Mutating a nanobody against a phage gp6-like connector protein

The target is a phage gp6-like head-tail connector protein from Alcaligenaceae, or possibly one domain of it. The site is a patch of beta strands and adjoining loops, where hydrophobic side chains lie among charged ones.

Target sequence: MISVVSYLAQEPLTVGEVKRYSRIDEDAEDGLIEQQIIPAARALAETRTGSIIRRGRFAEKITLGSALSVGAVTLVETVVVDGESVAFEAIEKGRRTVVLGQASAPKEAVVTFLAGVDISHYPGVRDWLLLTCGWMYRNRELMLTGSSAVNEMPRLYVDSLLVPLSLPPAF

Starting nanobody (VHH) sequence: QVQLVESGGGLVQPGGRLRLSCAASGFTSKINGMQWYRQSPGTERELVAAINLRRGSTDYGDSVKGRFTISRDNAKTTVYLEMNSLKPEDTATYYCSALALGDEYWGRGTQVTVSS

Co-folded model of the target and the binder:
């Protein structure tokens, strides 16, 4: 299970960007956009890609020898086994990071690492986020009900925008 | 043991530039990454920049992204922090850290003061 230790960056979009893209000309919902819609769209993109978008420090419990569950890892900082920091090696395999310990037997460890991207280098992902924020704004009452109207976007085209950050299935 | 020596701090005017250096010595072949942190009085220490010494990947705190650049020398024993467009809020003690053999090593820090 991965958890956020701290974020190093703000959300990838601002309220102004969302409003301009979706032609929202009212200010009454700025708090909803900033505090609910933008984080939700970013979290959904992270779930669908398997990669961290909002840059930060994260912790994950894994069995050493396994890959971290997310992509876009920048630096593995520490590996803690039974409350003590241990030596480790981090190996890049495709878009995944494998964390190896020194012992021959696999051990459970808490790994702390930095991850995330500069969204300006991923214009398709930025467009996906903008589209999704706009859709969430227009359908905000349906988000709580799981209505089939929530799934009316042309998903194949929209999801292809996420490919640059998408992890292949782990086997 | 790893020892870290920071240099390059000083007094500079707003909009100015500084280059900090952090030289690592001792058991340096085992260093995985190096980082810059800063701390102003009354605040918590915050991460400024990080570099993966094997891969070259970098990361930055939001408040310095686009203005600061972390880099390394060819021998991977010295890291630099190029600080451009400095602001009064960048005033802090800047600390270098190294991540080696499961341990975290720290320098004594160097003062950066940005004032008119």
């Amino acid at each position: 299970m991965i958890s956020v230790v701290s974020y190093l960056a703000q959300e990838p979009l601002t309220v102004g960007e969302v409003k301009r893209y979706s032609r929202i000309d009212e200010d009454a919902e700025d708090g909803l956009i900033e505090q609910q819609i933008i984080p939700a769209a970013r979290a959904l993109a992270e779930t669908r890609t398997g990669s961290i978008i909002r840059r930060g420090r994260f912790a994950e419990k894994i069995t050493l020898g396994s890959a971290l569950s997310v992509g876009a890892v920048t630096l593995v900082e520490t590996v803690v086994v039974d409350g003590e920091s241990v030596a480790f090696e981090a190996i890049e395999k495709g878009r995944r990071t494998v964390v190896l310990g020194q012992a021959s037997a696999p051990k459970e460890a808490v790994v702390t690492f930095l991850a995330g991207v500069d969204i300006s280098h991923y214009p398709g992902v930025r467009d996906w986020l903008l589209l999704t924020c706009g859709w969430m704004y227009r359908n905000r009452e349906l988000m709580l009900t799981g209505s089939s109207a929530v799934n009316e976007m042309p998903r194949l085209y929209v999801d292809s925008l996420l490919v640059p950050l998408s992890l292949p299935p782990a086997f | 043991q790893v020892q870290l020596v920071e240099s390059g701090g000083g007094l500079v005017q707003p909009g100015g530039r500084l280059r900090l250096s952090c030289a690592a010595s001792g058991f340096t072949s085992k260093i995985n990454g190096m980082q810059w942190y800063r701390q102003s009085p009354g605040t918590e220490r915050e991460l400024v920049a990080a570099i993966n010494l094997r891969r070259g990947s970098t990361d930055y705190g939001d408040s310095v992204k686009g203005r600061f650049t972390i880099s390394r020398d060819n021998a991977k024993t010295t890291v630099y922090l190029e600080m451009n467009s400095l602001k009064p809020e960048d005033t802090a003690t800047y600390y270098c850290s190294a991540l080696a053999l499961g341990d975290e090593y720290w320098g004594r820090g160097t003062q950066v003061t940005v004032s008119s």

Numbering runs sequentially along each chain and follows no antibody scheme. All structures and binding outcomes here are computed, not measured.

At the start, binder Asn52 and Leu99 rest against target Leu75, while binder Leu47 meets target Leu8 and Leu114. Binder Gln35 and Tyr37 hydrogen-bond to target Glu77 and Arg57, respectively. Each trial mutates the best design so far, called the template.

Relative to the template, Gly102Trp is predicted to make the interaction with the target much weaker. Gly102, in CDR3, hydrogen-bonds through its backbone to target Ser85, and the tryptophan variant has no reliable bound position. The loop may need glycine's flexibility or small size here.

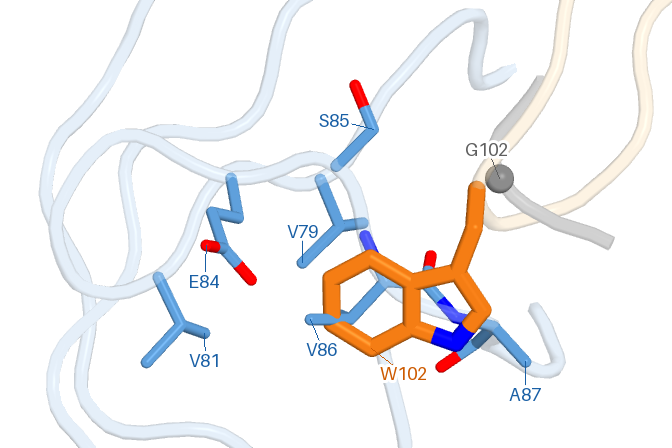
Gly102Trp near target Ser85, Val86 and Ala87, with the old residue in gray, the new in orange and the target's residues in blue. The close-ups each come from a single predicted structure, whose polar contacts are dashed; the text counts only contacts that most of the models share.

Arg54Ile in the binder, compared with the template, produces about equivalent predicted binding. This CDR2 arginine only grazes target Glu89, and isoleucine makes no lasting contact, so little seems lost or gained. The template keeps Arg54.

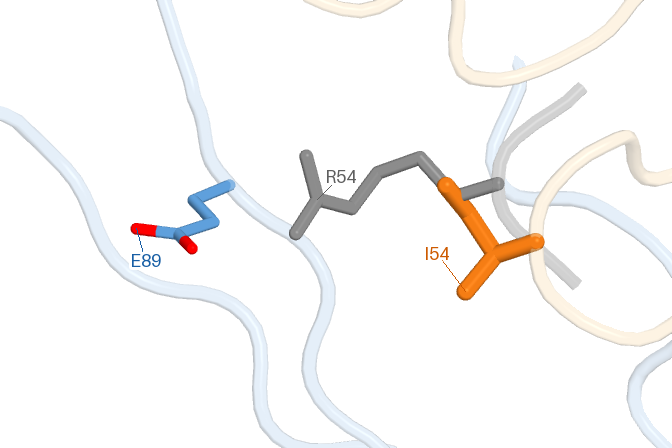
Arg54Ile beside target Glu89.

If Gly33Pro is tested, it is expected to come out far behind the template. Gly33, in CDR1, lightly touches target Leu75, and with proline no convincing complex emerges. The ring may crowd the target or restrict the binder's backbone.

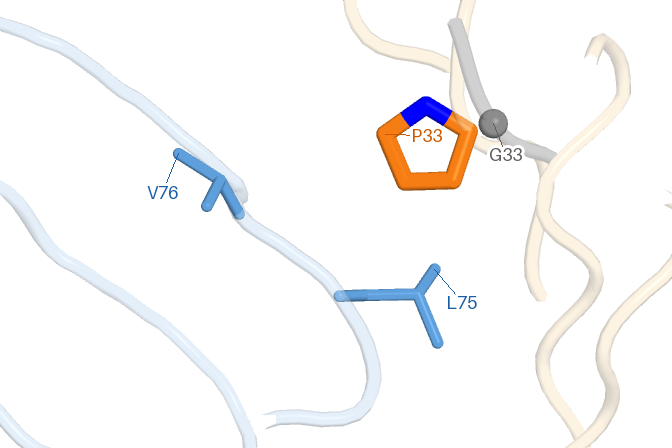
Gly33Pro with target Leu75 and Val76.

Should Asp59Gly/Leu99Asp be made, recognition of the target is predicted to deteriorate sharply. Asp59, in CDR2, forms a salt bridge with target Arg55 and touches Thr74, while Leu99, in CDR3, lies against target Leu75 and Glu77. The variant cannot be placed with confidence. Losing the bridge or bringing a carboxylate near Glu77 could each be responsible.

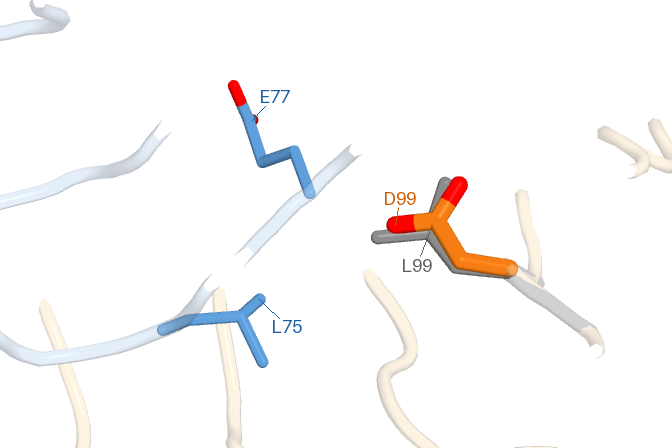
Leu99Asp with target Leu75 and Glu77.

Relative to the template, Gly102His makes the modelled interaction much weaker. Glycine's backbone bond to target Ser85 again gives way to an uncertain arrangement. Since two different rings fare alike, the trouble may be bulk or the loss of glycine itself.

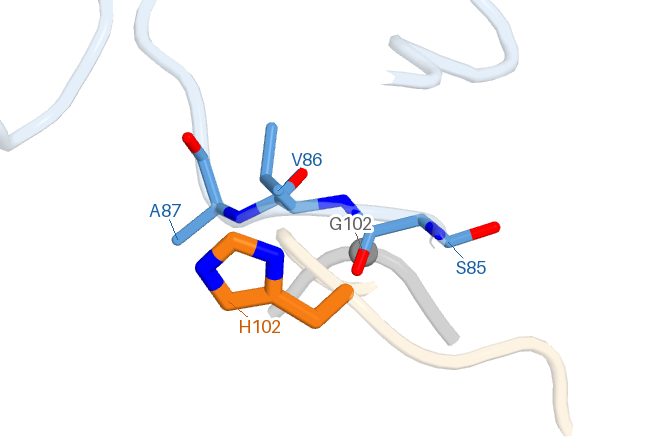
Gly102His near target Ser85, Val86 and Ala87.

Asn52Phe, compared with the template, produces far looser predicted binding. In CDR2, Asn52 hydrogen-bonds to the backbone of target Thr74 and sits against Leu75. The variant finds no dependable fit, plausibly because a phenyl ring needs more room and cannot supply that bond.

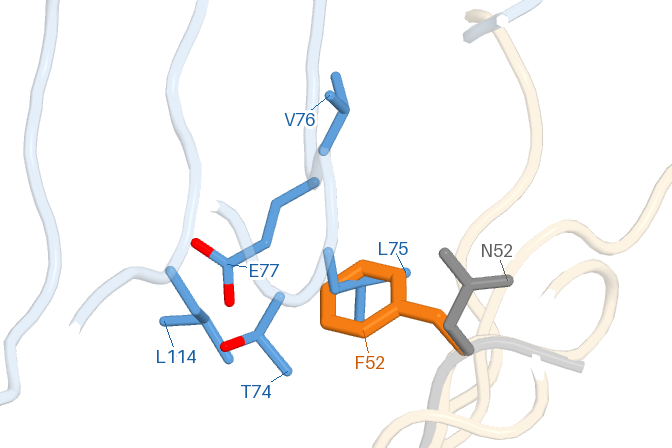
Asn52Phe with target Thr74, Leu75 and Leu114.

If Leu101Ile is tested, it is expected to come out far ahead of the template. Leu101, in CDR3, only brushes target Val86 and Ala87, whereas isoleucine settles against Ala87. Branching closer to the backbone may also steady the loop, though so small a change in contact does not fully explain the gain. Ile101 enters the template.

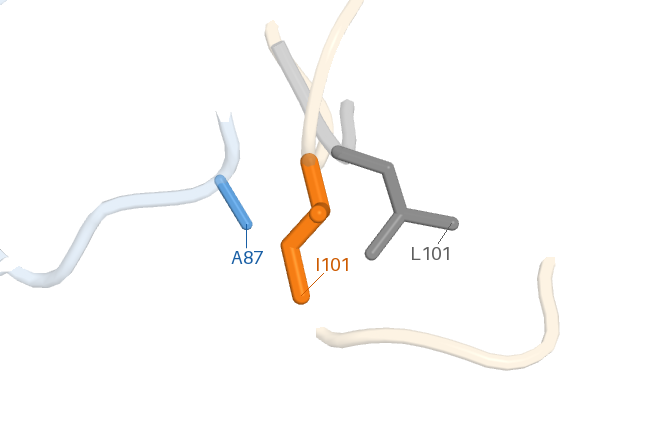
Leu101Ile beside target Ala87.

Should Gly33Asp be made, predicted recognition deteriorates greatly. Glycine just reaches target Leu75, and the aspartate variant has no well-defined bound position. Charge next to a leucine may be costly, but together with the proline result this suggests there is little room for a side chain.

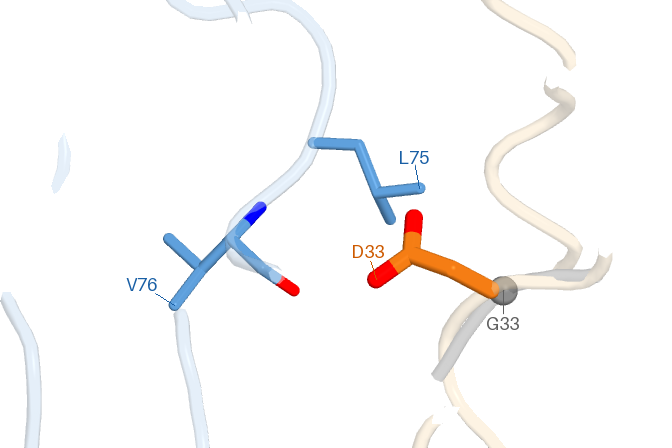
Gly33Asp with target Leu75 and Val76.

Relative to the template, Asn52Leu/Arg54Lys makes the computed interaction much weaker. In this template Arg54 forms a salt bridge with target Glu89, and Asn52 still bonds to the target's Thr74 backbone. The variant's contacts are uncertain. Lysine keeps the charge, while leucine, like phenylalanine, gives up the hydrogen bond, so position 52 is the likelier cause, although the two are not separated.

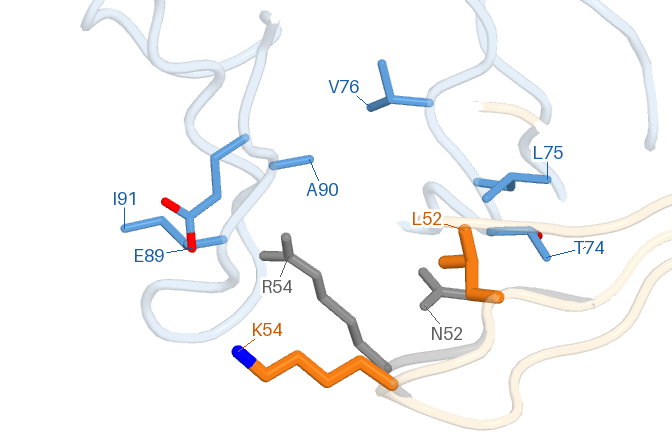
Asn52Leu/Arg54Lys with target Thr74, Leu75, Glu89 and Ala90.

Ala50Tyr, compared with the template, produces much looser modelled binding. Ala50, in CDR2, makes glancing contact with target Leu75 and Leu114, and the tyrosine variant docks unreliably. A light contact need not mean spare room, and the ring probably exceeds the space available.

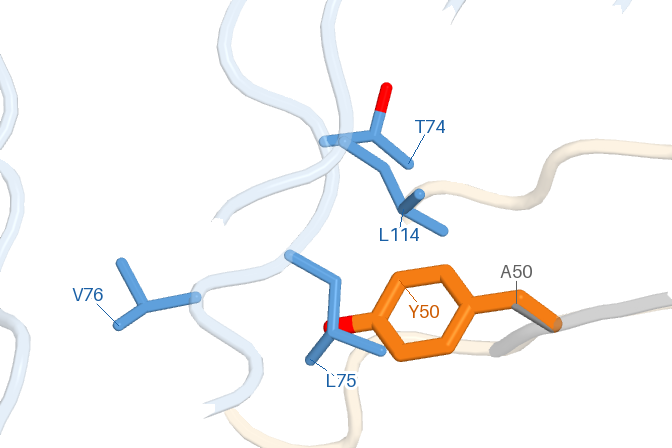
Ala50Tyr near target Leu75 and Leu114.

If Ile51Phe/Leu99Glu is tested, it is expected to fall far behind the template. Ile51, in CDR2, hardly meets target Leu75, whereas Leu99 leans on both Leu75 and Glu77. No trustworthy complex results. Both variants with an acid at position 99 fare badly, which fits repulsion from Glu77, but each has a second mutation, and phenylalanine could disturb CDR2 by itself.

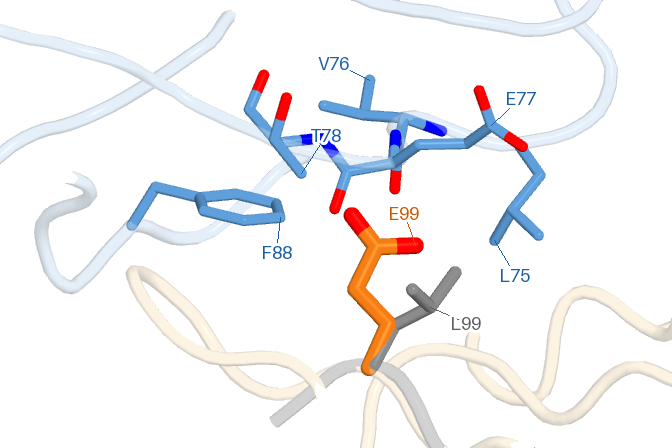
Leu99Glu with target Leu75, Glu77 and Phe88.

Should Asp59Leu be made, recognition of the target is predicted to improve. The salt bridge to target Arg55 is lost, but leucine lies against that arginine and against target Thr74, Leu114 and Ala115. Broader nonpolar contact appears to more than repay the lost charge pair. Leu59 joins the template.

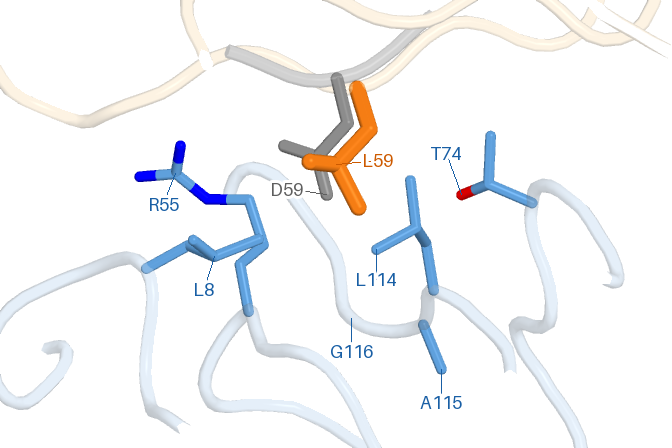
Asp59Leu among target Arg55, Thr74, Leu114 and Ala115.

Relative to the template, Asn32Gln/Leu59Asp makes the predicted interaction stronger. Asn32, in CDR1, only skims target Leu75 and Phe88, while the longer glutamine contacts target Glu89 and Ala90 and hydrogen-bonds to the Ala90 backbone. Position 59 trades its packing back for the salt bridge with target Arg55. Elsewhere, binder Ala100 gains packing and a backbone-to-backbone hydrogen bond with target Phe88, binder Asp62 loses its bond to the target's Gln10 backbone, and binder Lys65 stops packing against target Asp118.

Both mutations are carried forward. Because Asp59 is restored, this design differs from the earlier Leu101Ile template only by Gln32, which points to glutamine as the source of the gain. It does not show that aspartate beats leucine at position 59.

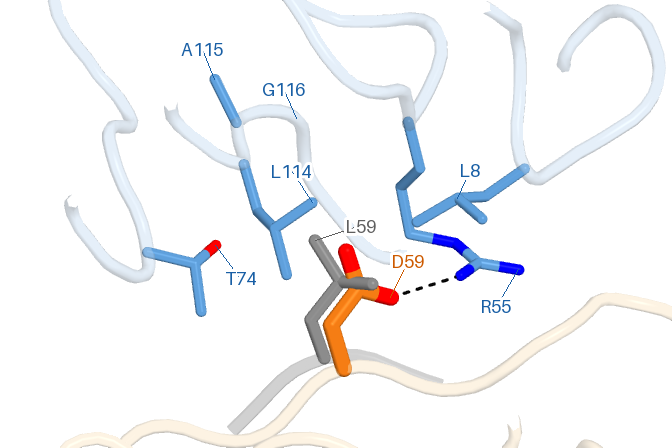
Leu59Asp among target Arg55, Thr74, Leu114 and Ala115.

Gln32Arg, compared with the template, produces far looser computed binding. Glutamine's fit against target Glu89 and Ala90 is replaced by no dependable arrangement. Although a positive charge might seem to suit Glu89, side-chain length and hydrogen-bond geometry probably matter more.

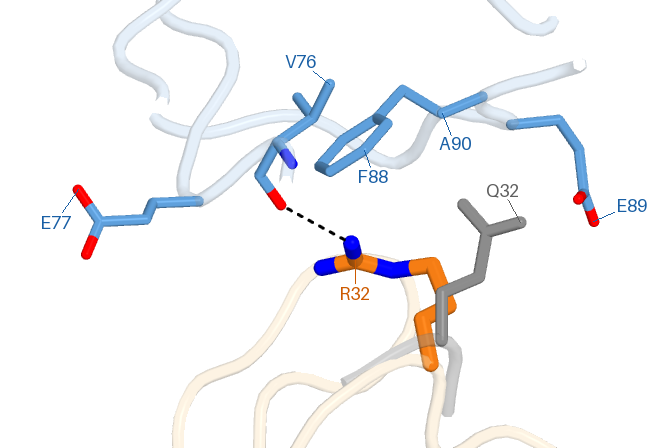
Gln32Arg near target Phe88, Glu89 and Ala90.

If Asp59Glu is tested, it is expected to come out about level with the template. Glutamate keeps the salt bridge with target Arg55 and adds packing against it and target Leu8 and Leu114, while binder Asp62 also gains packing against Leu8. The contacts do not explain why this brings no clear benefit. Asp59 stays.

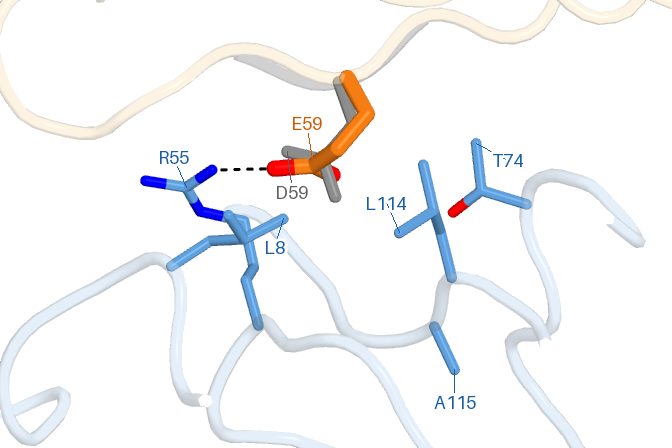
Asp59Glu with target Leu8, Arg55 and Leu114.

The best design overall is the starting nanobody with Asn32Gln/Leu101Ile. It is predicted to bind far better than the start, and its interface is modelled with confidence.

Final sequence: QVQLVESGGGLVQPGGRLRLSCAASGFTSKIQGMQWYRQSPGTERELVAAINLRRGSTDYGDSVKGRFTISRDNAKTTVYLEMNSLKPEDTATYYCSALAIGDEYWGRGTQVTVSS

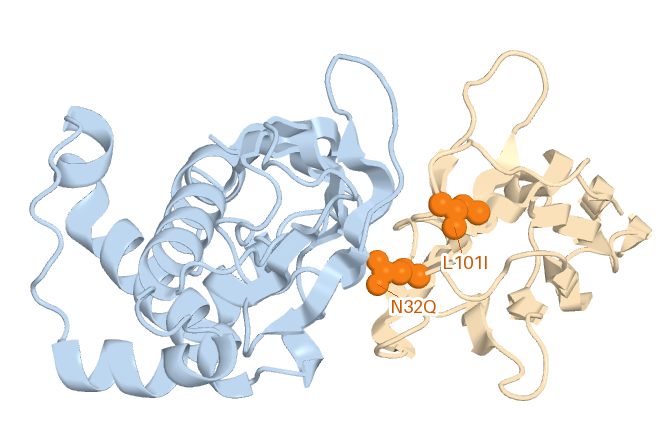
The whole final complex, with the target pale blue, the binder pale orange and the side chains of binder Gln32 and Ile101 as orange spheres.

Against this target, the predictions favor a binder that fits closely around target Leu75 and hydrogen-bonds to exposed backbone. That means amide side chains at binder positions 32 and 52, reaching target Ala90 and Thr74, and a nonpolar leucine at 99. The backbones of binder Asp62 and Ala100 pair with target Leu8 and Phe88, while binder Gln35, Tyr37 and Leu47 keep their original contacts. Isoleucine is favored at 101, although its contact with target Ala87 is not evident in the final complex.

Around this core, binder Arg54, Arg55 and Lys65 form salt bridges with target Glu89, Glu92 and Asp118, respectively. Binder position 59 is tolerant, accepting either an acid or a leucine against target Arg55. The predictions argue against replacing binder Gly33 or Gly102, and against a large ring at 50, a hydrophobic residue at 52, arginine at 32 and, less certainly, an acid at 99.